# A nanobody against a DUF6385 protein, edit by edit

The starting design is a nanobody that sits against strands and neighbouring loops of a DUF6385 domain-containing protein from Brockia lithotrophica.

Target: MRKTWRRPKCWPACRRPRIWPTIVWNVLPPFCLGPAFHEEFFPNVSVTYERLELLAQRTALDTMYSYAVVNRGEAPVVAQVEISPDGVHYAPDESISVQPHTTGVLVPKRYLRYTRLVLRTLQPAQMSLVDVYFQAQTRMQTDR

Starting design: EVQLVESGGGLVQAGGSLRLSCVASGIDIKNLVMAWYRQPPGNERDWVATIGVDGTGYADSVKGRFTVSRDNAKNTLYLQMNSLEPEDTATYYCWDDFFDIWGQGTLVTVSS

Predicted structure:
Amino acid sequence: MRKTWRRPKCWPACRRPRIWPTIVWNVLPPFCLGPAFHEEFFPNVSVTYERLELLAQRTALDTMYSYAVVNRGEAPVVAQVEISPDGVHYAPDESISVQPHTTGVLVPKRYLRYTRLVLRTLQPAQMSLVDVYFQAQTRMQTDR
Amino acid sequence: EVQLVESGGGLVQAGGSLRLSCVASGIDIKNLVMAWYRQPPGNERDWVATIGVDGTGYADSVKGRFTVSRDNAKNTLYLQMNSLEPEDTATYYCWDDFFDIWGQGTLVTVSS
């Protein structure tokens, strides 16, 4: 059915105006109202003194996003946000230390098209185990 | 260009103290992971201390005697070395995780 393929990823917040003529709306995409949520989960990440770069997120359309780091291990973990305009050239942003058996939340101070989290311990002999959540809210263009 | 320049090394008697400085240029060190390493004569480079934004780590051989710190206004990393022992004799290097850049080193000699 044409109705299903004309609904973009702004599900389920998208609605068609019911009071407008069908002819007008048969050629227009559904209007989306409001933000959309997206996330990525990195479970069971082994963190050592060696720099570990998690897979970058495309953050160009995100109005808000955070990393949460759940430290399930016995060593403090440093979490460093890095941002990039092109996915190749990165600059450092905010960082936190997450103590053993705690959860740290990191909100970047600035953002660009790409964002990644970098993890490490503070001492060469230390390791830890973390779960990392990236969670973001976008603003879908609904009227413009 | 990003550069790290160490200073403050010298000759000191055992039991004495020194403070090393690492001045960074070309980058703001405020949120970076940085470290001090040392290379004793004829040996490999050994880890001494690491500083992140909120935490520090020390090698067992220096814990309680050395303190790493950072002055963001001066863009400078410090290593305060107290109760120095002859085993602390080495060239001390400043390191930055983000660029993987090393300074030129500053020599510390601890005499008996």
């Amino acid at each position: 059915m044409r109705k299903t393929w004309r609904r973009p990823k702004c599900w389920p917040a998208c609605r068609r105006p019911r009071i407008w003529p069908t002819i007008v709306w048969n050629v227009l995409p559904p209007f989306c109202l409001g933000p959309a949520f997206h996330e990525e989960f990195f479970p069971n990440v082994s963190v050592t003194y060696e720099r570990l770069e998690l897979l970058a997120q495309r953050t160009a359309l995100d109005t808000m996003y955070s990393y949460a780091v759940v430290n399930r291990g016995e060593a403090p973990v440093v979490a460093q946000v890095e941002i990039s305009p092109d996915g190749v050239h990165y600059a450092p942003d905010e960082s936190i230390s997450v103590q053993p058996h705690t959860t740290g939340v990191l909100v970047p101070k600035r953002y660009l098209r790409y964002t990644r989290l970098v993890l490490r311990t503070l001492q060469p002999a230390q390791m830890s185990l973390v779960d990392v959540y990236f969670q973001a809210q976008t603003r879908m263009q609904t009227d413009r | 260009e990003v550069q790290l320049v160490e200073s403050g090394g010298g000759l000191v008697q055992a039991g004495g103290s020194l403070r090393l400085s690492c001045v960074a240029s070309g980058i703001d060190i405020k949120n970076l992971v940085m470290a001090w390493y040392r290379q004793p004569p004829g040996n490999e480079r050994d880890w001494v201390a690491t500083i992140g934004v909120d935490g520090t780590g020390y090698a067992d051989s220096v814990k309680g005697r050395f303190t790493v710190s950072r002055d963001n206004a001066k863009n400078t990393l410090y290593l305060q070395m107290n109760s120095l022992e002859p085993e602390d004799t080495a060239t001390y290097y400043c390191w930055d995780d983000f660029f993987d850049i090393w300074g030129q080193g500053t020599l510390v000699t601890v005499s008996s």

Residues are numbered sequentially along each chain, not by an antibody scheme. All structures and binding effects here are computed, and none is measured in a laboratory.

The binder's CDR1 lies along target P92, D93 and S95, while CDR2 reaches from target S95 and I96 across to Y49 and L122. In CDR3, binder D97 forms salt bridges with target R51 and R120, and binder F98 rests beside target Y90. Framework residues Y37 and W47 also touch the target. Each candidate is compared with the reference, the best design so far.

## Around the three loops

Binder F98 lies against target E82, Y90, A91 and P92. What does F98E do?

Result: Computed binding goes down sharply, and the binder cannot be placed reliably. Glutamate probably forfeits the ring's packing while bringing negative charge near target E82.

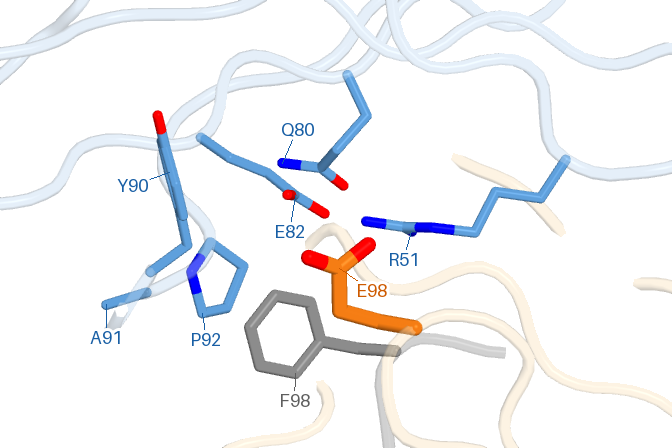
F98E, overlaid on the earlier pose near target E82, Y90, A91 and P92, with the old side chain gray, the new one orange and target residues blue. Here and below, any dashes link polar atoms that lie close in one sampled model; the description keeps to bonds found in a majority of the models.

Binder Y58, in CDR2, only grazes target Q123. How does Y58Q fare?

Result: It scores below the reference, with an uncertain pose. So faint a contact does not explain the loss.

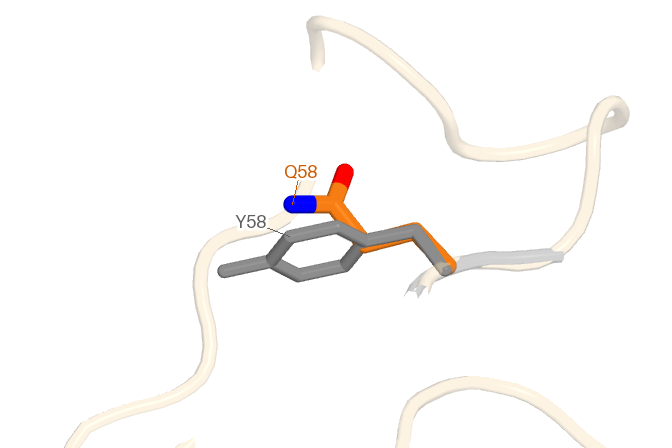
Y58Q, with no target residue near enough to draw.

Binder L32, in CDR1, leans on target P92. What follows from L32F?

Result: The edit is predicted to diminish binding greatly, and no dependable pose emerges. The ring may be too bulky for this spot.

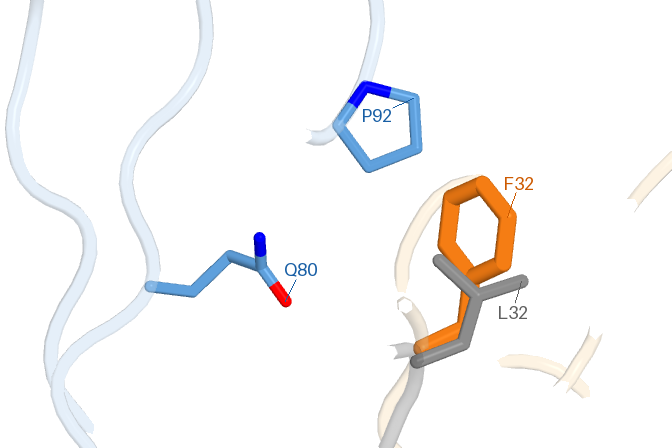
L32F, overlaid on the earlier pose near target Q80 and P92.

Next to L32, binder V33 touches target R120. What about L32P + V33I?

Result: The pair scores far below the reference and has no settled pose. Proline could distort CDR1, or isoleucine could crowd the arginine; their effects cannot be separated.

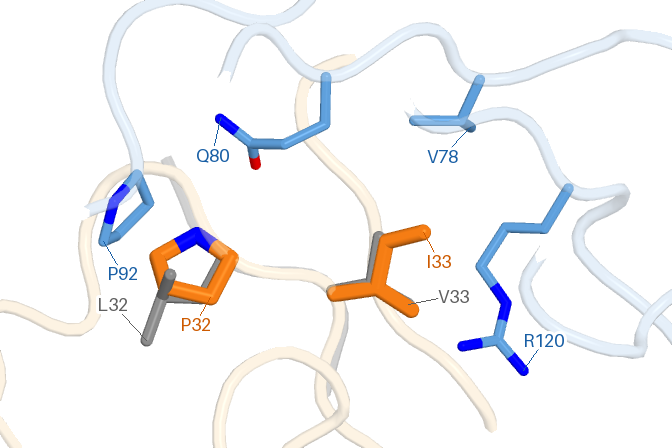
L32P + V33I near target V78, Q80, P92 and R120.

Binder G52, in CDR2, just brushes target L122. How does G52A compare?

Result: Computed binding goes up, and this candidate becomes the reference. A52 meets target V78, and binder D54 now nestles against target S97. The added methyl group probably fills a small hydrophobic gap.

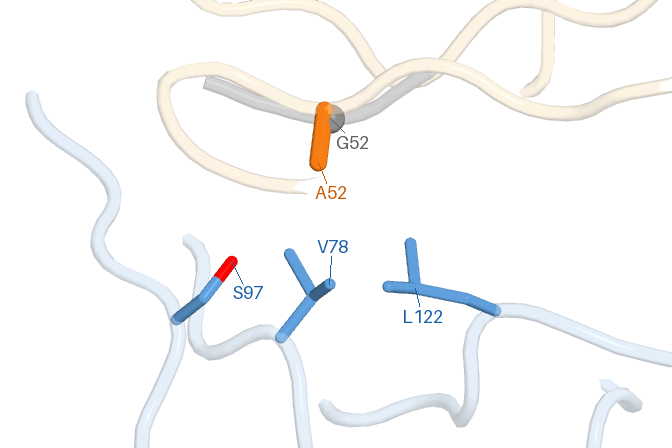
G52A near target V78, S97 and L122.

## CDR1, CDR3 and the framework edge of CDR2

Binder L32 and F98 both touch target P92. What happens with L32F + F98N?

Result: The pair is predicted to be very harmful, leaving the pose in doubt. L32F does badly alone, so the cost of asparagine is unknown.

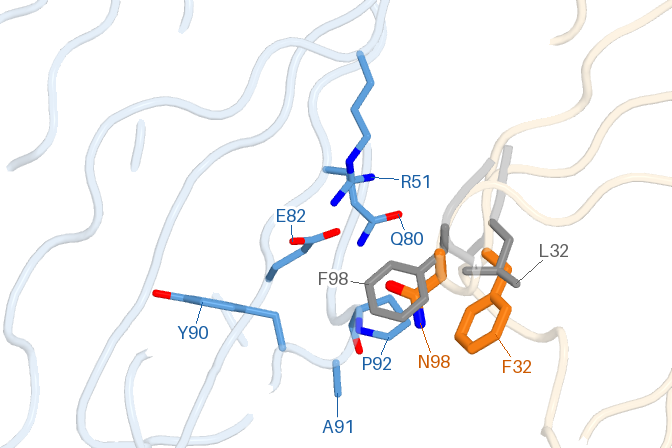
L32F + F98N near target E82, Y90, A91 and P92.

Binder V33 sits against target R120. What is the effect of V33T?

Result: It is predicted to be harmless, with no real gain, so the reference keeps valine. T33 holds the same contact, probably because threonine has nearly the same branched shape.

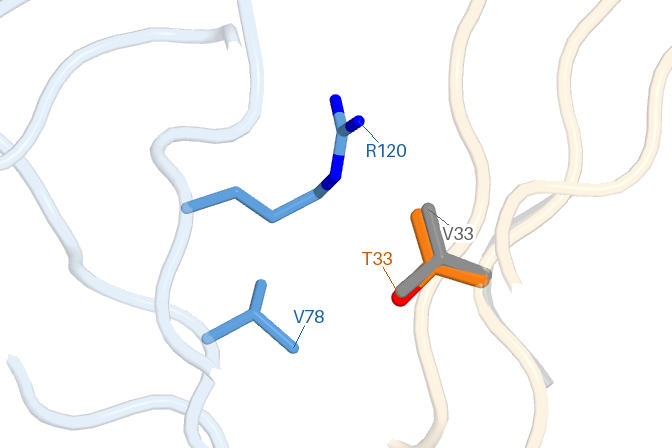
V33T near target V78 and R120.

Binder N31 hydrogen-bonds to the backbone of target D93 and, through its own backbone, to target S95. Binder F98 covers the patch around target Y90. Where does N31E + F98Y land?

Result: It scores far below the reference, without a trustworthy pose. Glutamate near target D93 may be repelled, and tyrosine's hydroxyl may not fit. Either could be responsible.

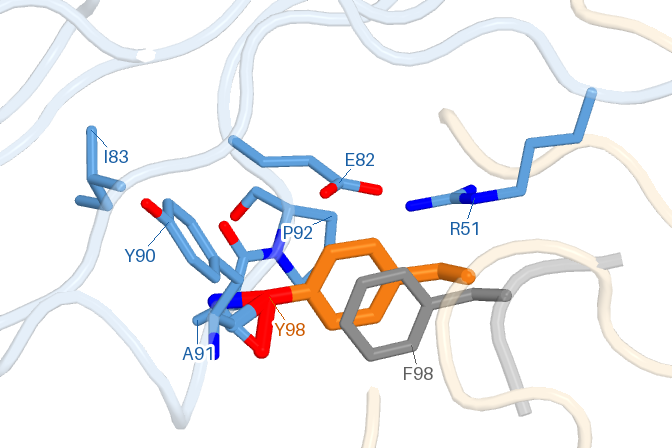
The F98Y edit near target E82, Y90, A91 and P92.

Binder Y58 has only its glancing contact with target Q123. What does Y58A change?

Result: Computed binding goes down, although A58 still grazes target Q123. With glutamine also scoring lower, tyrosine may support the binder's own structure, something the contacts cannot show.

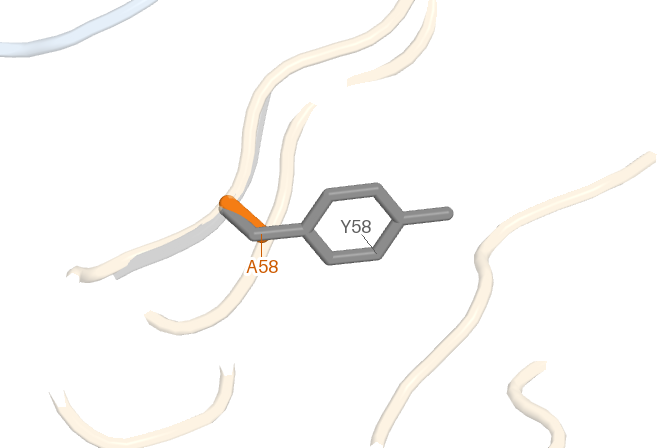
Y58A, with no target residue within drawing range.

## The strands from target Y90 to S97

Binder V53 rests on target S95 and I96, and binder F98 on the Y90 patch. How does V53P + F98V do?

Result: The pair is predicted to diminish binding severely, and its placement is unreliable. Proline may bend CDR2, and valine may cover too little of the patch, but neither edit is tested alone.

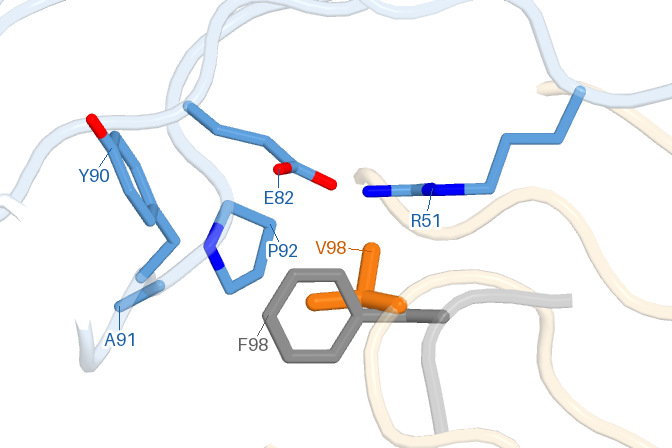
The F98V edit near target E82, Y90, A91 and P92.

Binder D54 lies against target S97, hydrogen-bonding to its side chain and backbone, while binder G57 skims target Q123. What comes of D54P + G57T?

Result: Computed binding falls steeply, with no clear pose. Proline cannot make aspartate's hydrogen bonds, and threonine may be too large at 57; the blame cannot be assigned.

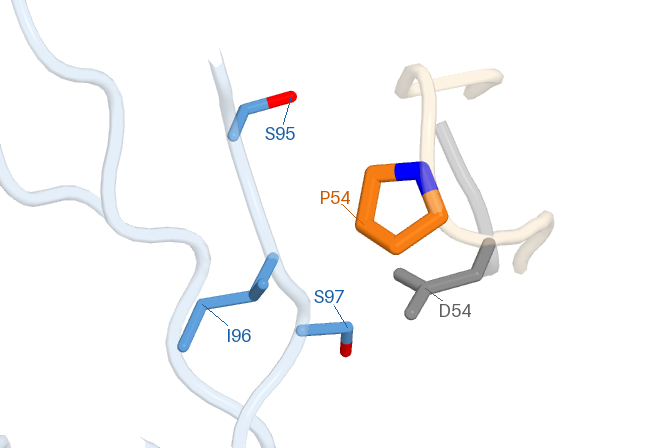
The D54P edit near target S95, I96 and S97.

Binder L32 still leans on target P92. What does L32V bring?

Result: The candidate scores level with the reference and is not carried forward. V32 keeps the contact, suggesting that a smaller aliphatic side chain is enough.

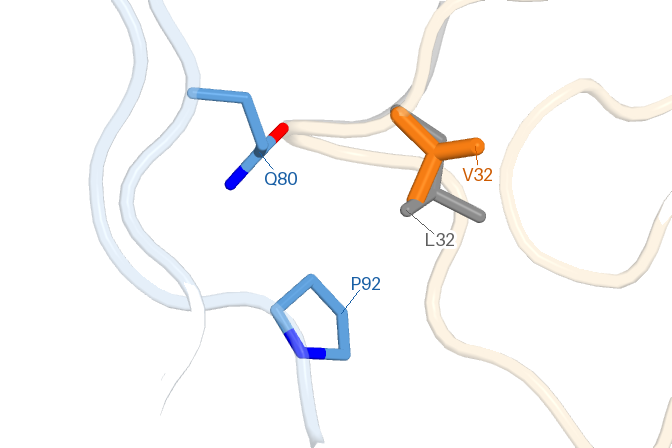
L32V near target Q80 and P92.

Binder L32 shares target P92 with F98, whose ring also reaches target E82, Y90 and A91. How does L32V + F98Y turn out?

Result: It scores far below the reference, and the pose is doubtful. Since L32V alone is neutral, F98Y is the likely cause. The site may lack room or a partner for the hydroxyl.

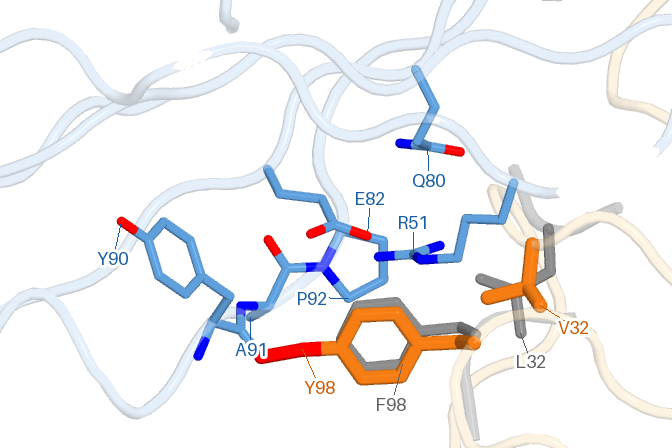
L32V + F98Y near target E82, Y90, A91 and P92.

The reference carries A52, with binder L32 on target P92. What does L32F do in this setting?

Result: Again it is predicted to be very harmful. F32 touches target P92, but binder V53 loses its hold on target S95 and I96. The larger ring may lever CDR2 away from that strand.

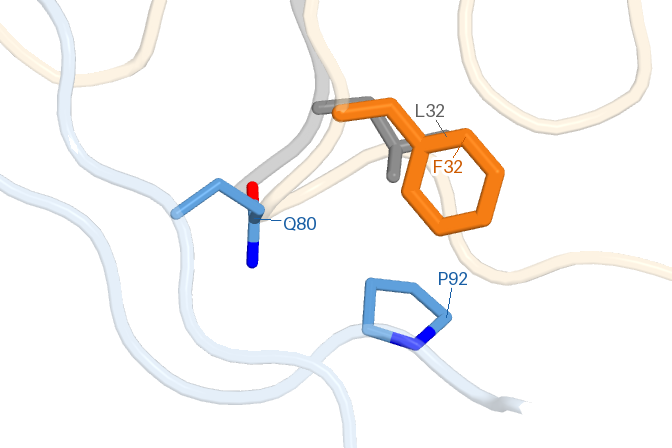
L32F near target Q80 and P92.

## The surface around target L122

Binder V33 touches target R120, and binder G55 lightly brushes target S97 and L122. What is the verdict on V33T + G55I?

Result: The pair is predicted to boost binding and becomes the reference. T33 stays on target R120, I55 settles against target S97 and L122, and binder Y37 gains packing with target Y49. Binder D54 gives up its packing and its hydrogen bond to the backbone of target S97. Because V33T alone is neutral, the gain probably comes from isoleucine covering the hydrophobic leucine.

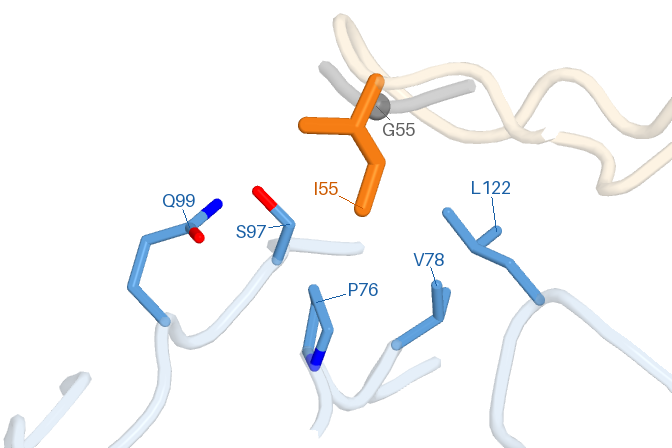
The G55I edit near target V78, S97 and L122.

Binder G57 skims target L122 and Q123, while binder F99, in CDR3, has no lasting contact with the target. How does G57A + F99T perform?

Result: The pair is predicted to be helpful, and both edits enter the reference. A57 presses against target L122, and T99 still makes no steady contact. The new methyl group is a plausible cause, though an indirect effect of F99T cannot be excluded.

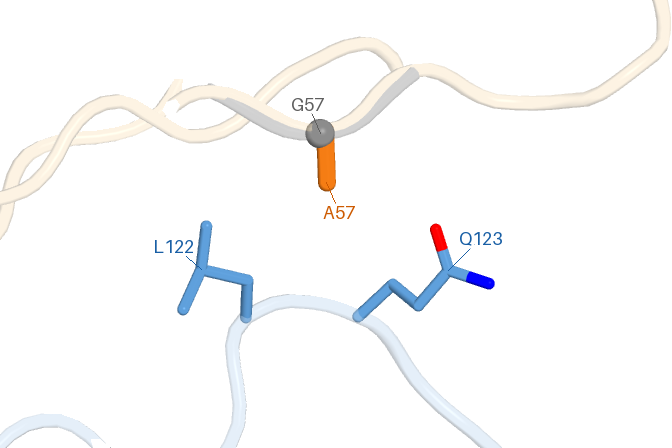
The G57A edit near target L122 and Q123.

Binder T50 rests against target L122 and hydrogen-bonds to its backbone. What happens with T50I?

Result: Computed binding drops sharply. I50 touches target Y49 and L122, but the hydrogen bond is gone, and binder Y37 no longer packs against target Y49. Threonine's hydroxyl probably satisfies a backbone group that isoleucine can only bury.

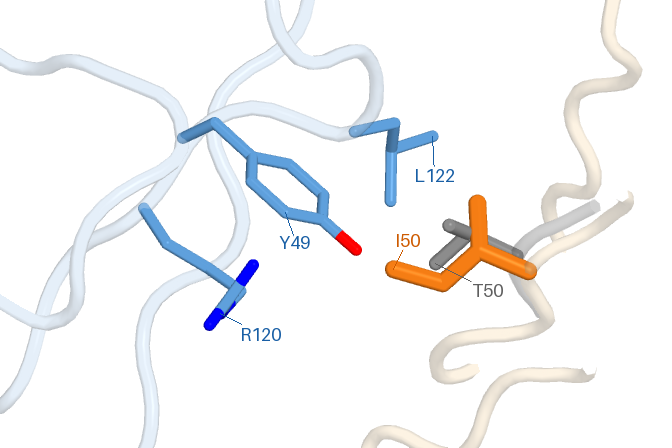
T50I near target Y49, R120 and L122.

## The whole interface

The best design carries V33T + G52A + G55I + G57A + F99T. It scores far above the start, and its interface is predicted with confidence.

Final design: EVQLVESGGGLVQAGGSLRLSCVASGIDIKNLTMAWYRQPPGNERDWVATIAVDITAYADSVKGRFTVSRDNAKNTLYLQMNSLEPEDTATYYCWDDFTDIWGQGTLVTVSS

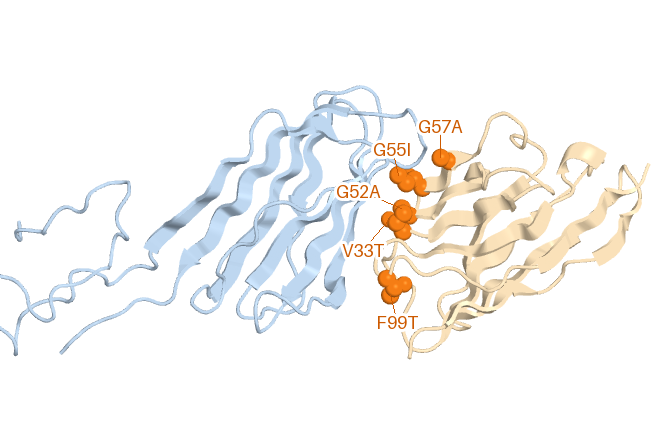
The final complex, with the target pale blue, the binder pale orange and side chains that differ from the start as orange spheres.

The predictions favor hydrophobic side chains where CDR2 starts with glycines near target V78 and L122: alanine at binder 52, isoleucine at 55 and, less certainly, alanine at 57. They also favor keeping polar partners nearby, with binder T50 bonded to the backbone of target L122 and binder D54 to target S97.

At the target's Y90 patch, they favor phenylalanine at binder 98, since every candidate that replaces it scores far lower. Binder 32 suits leucine or valine against target P92, and binder 33 suits valine or threonine against target R120. Binder D97, paired with target R51 and R120, persists throughout, as do the contacts of binder Y37, W47 and W95, though none of these positions is varied.

The predictions argue against phenylalanine at binder 32, isoleucine at 50, and glutamine or alanine in place of Y58. Prolines in CDR1 and CDR2 also look risky, although they appear only alongside other edits.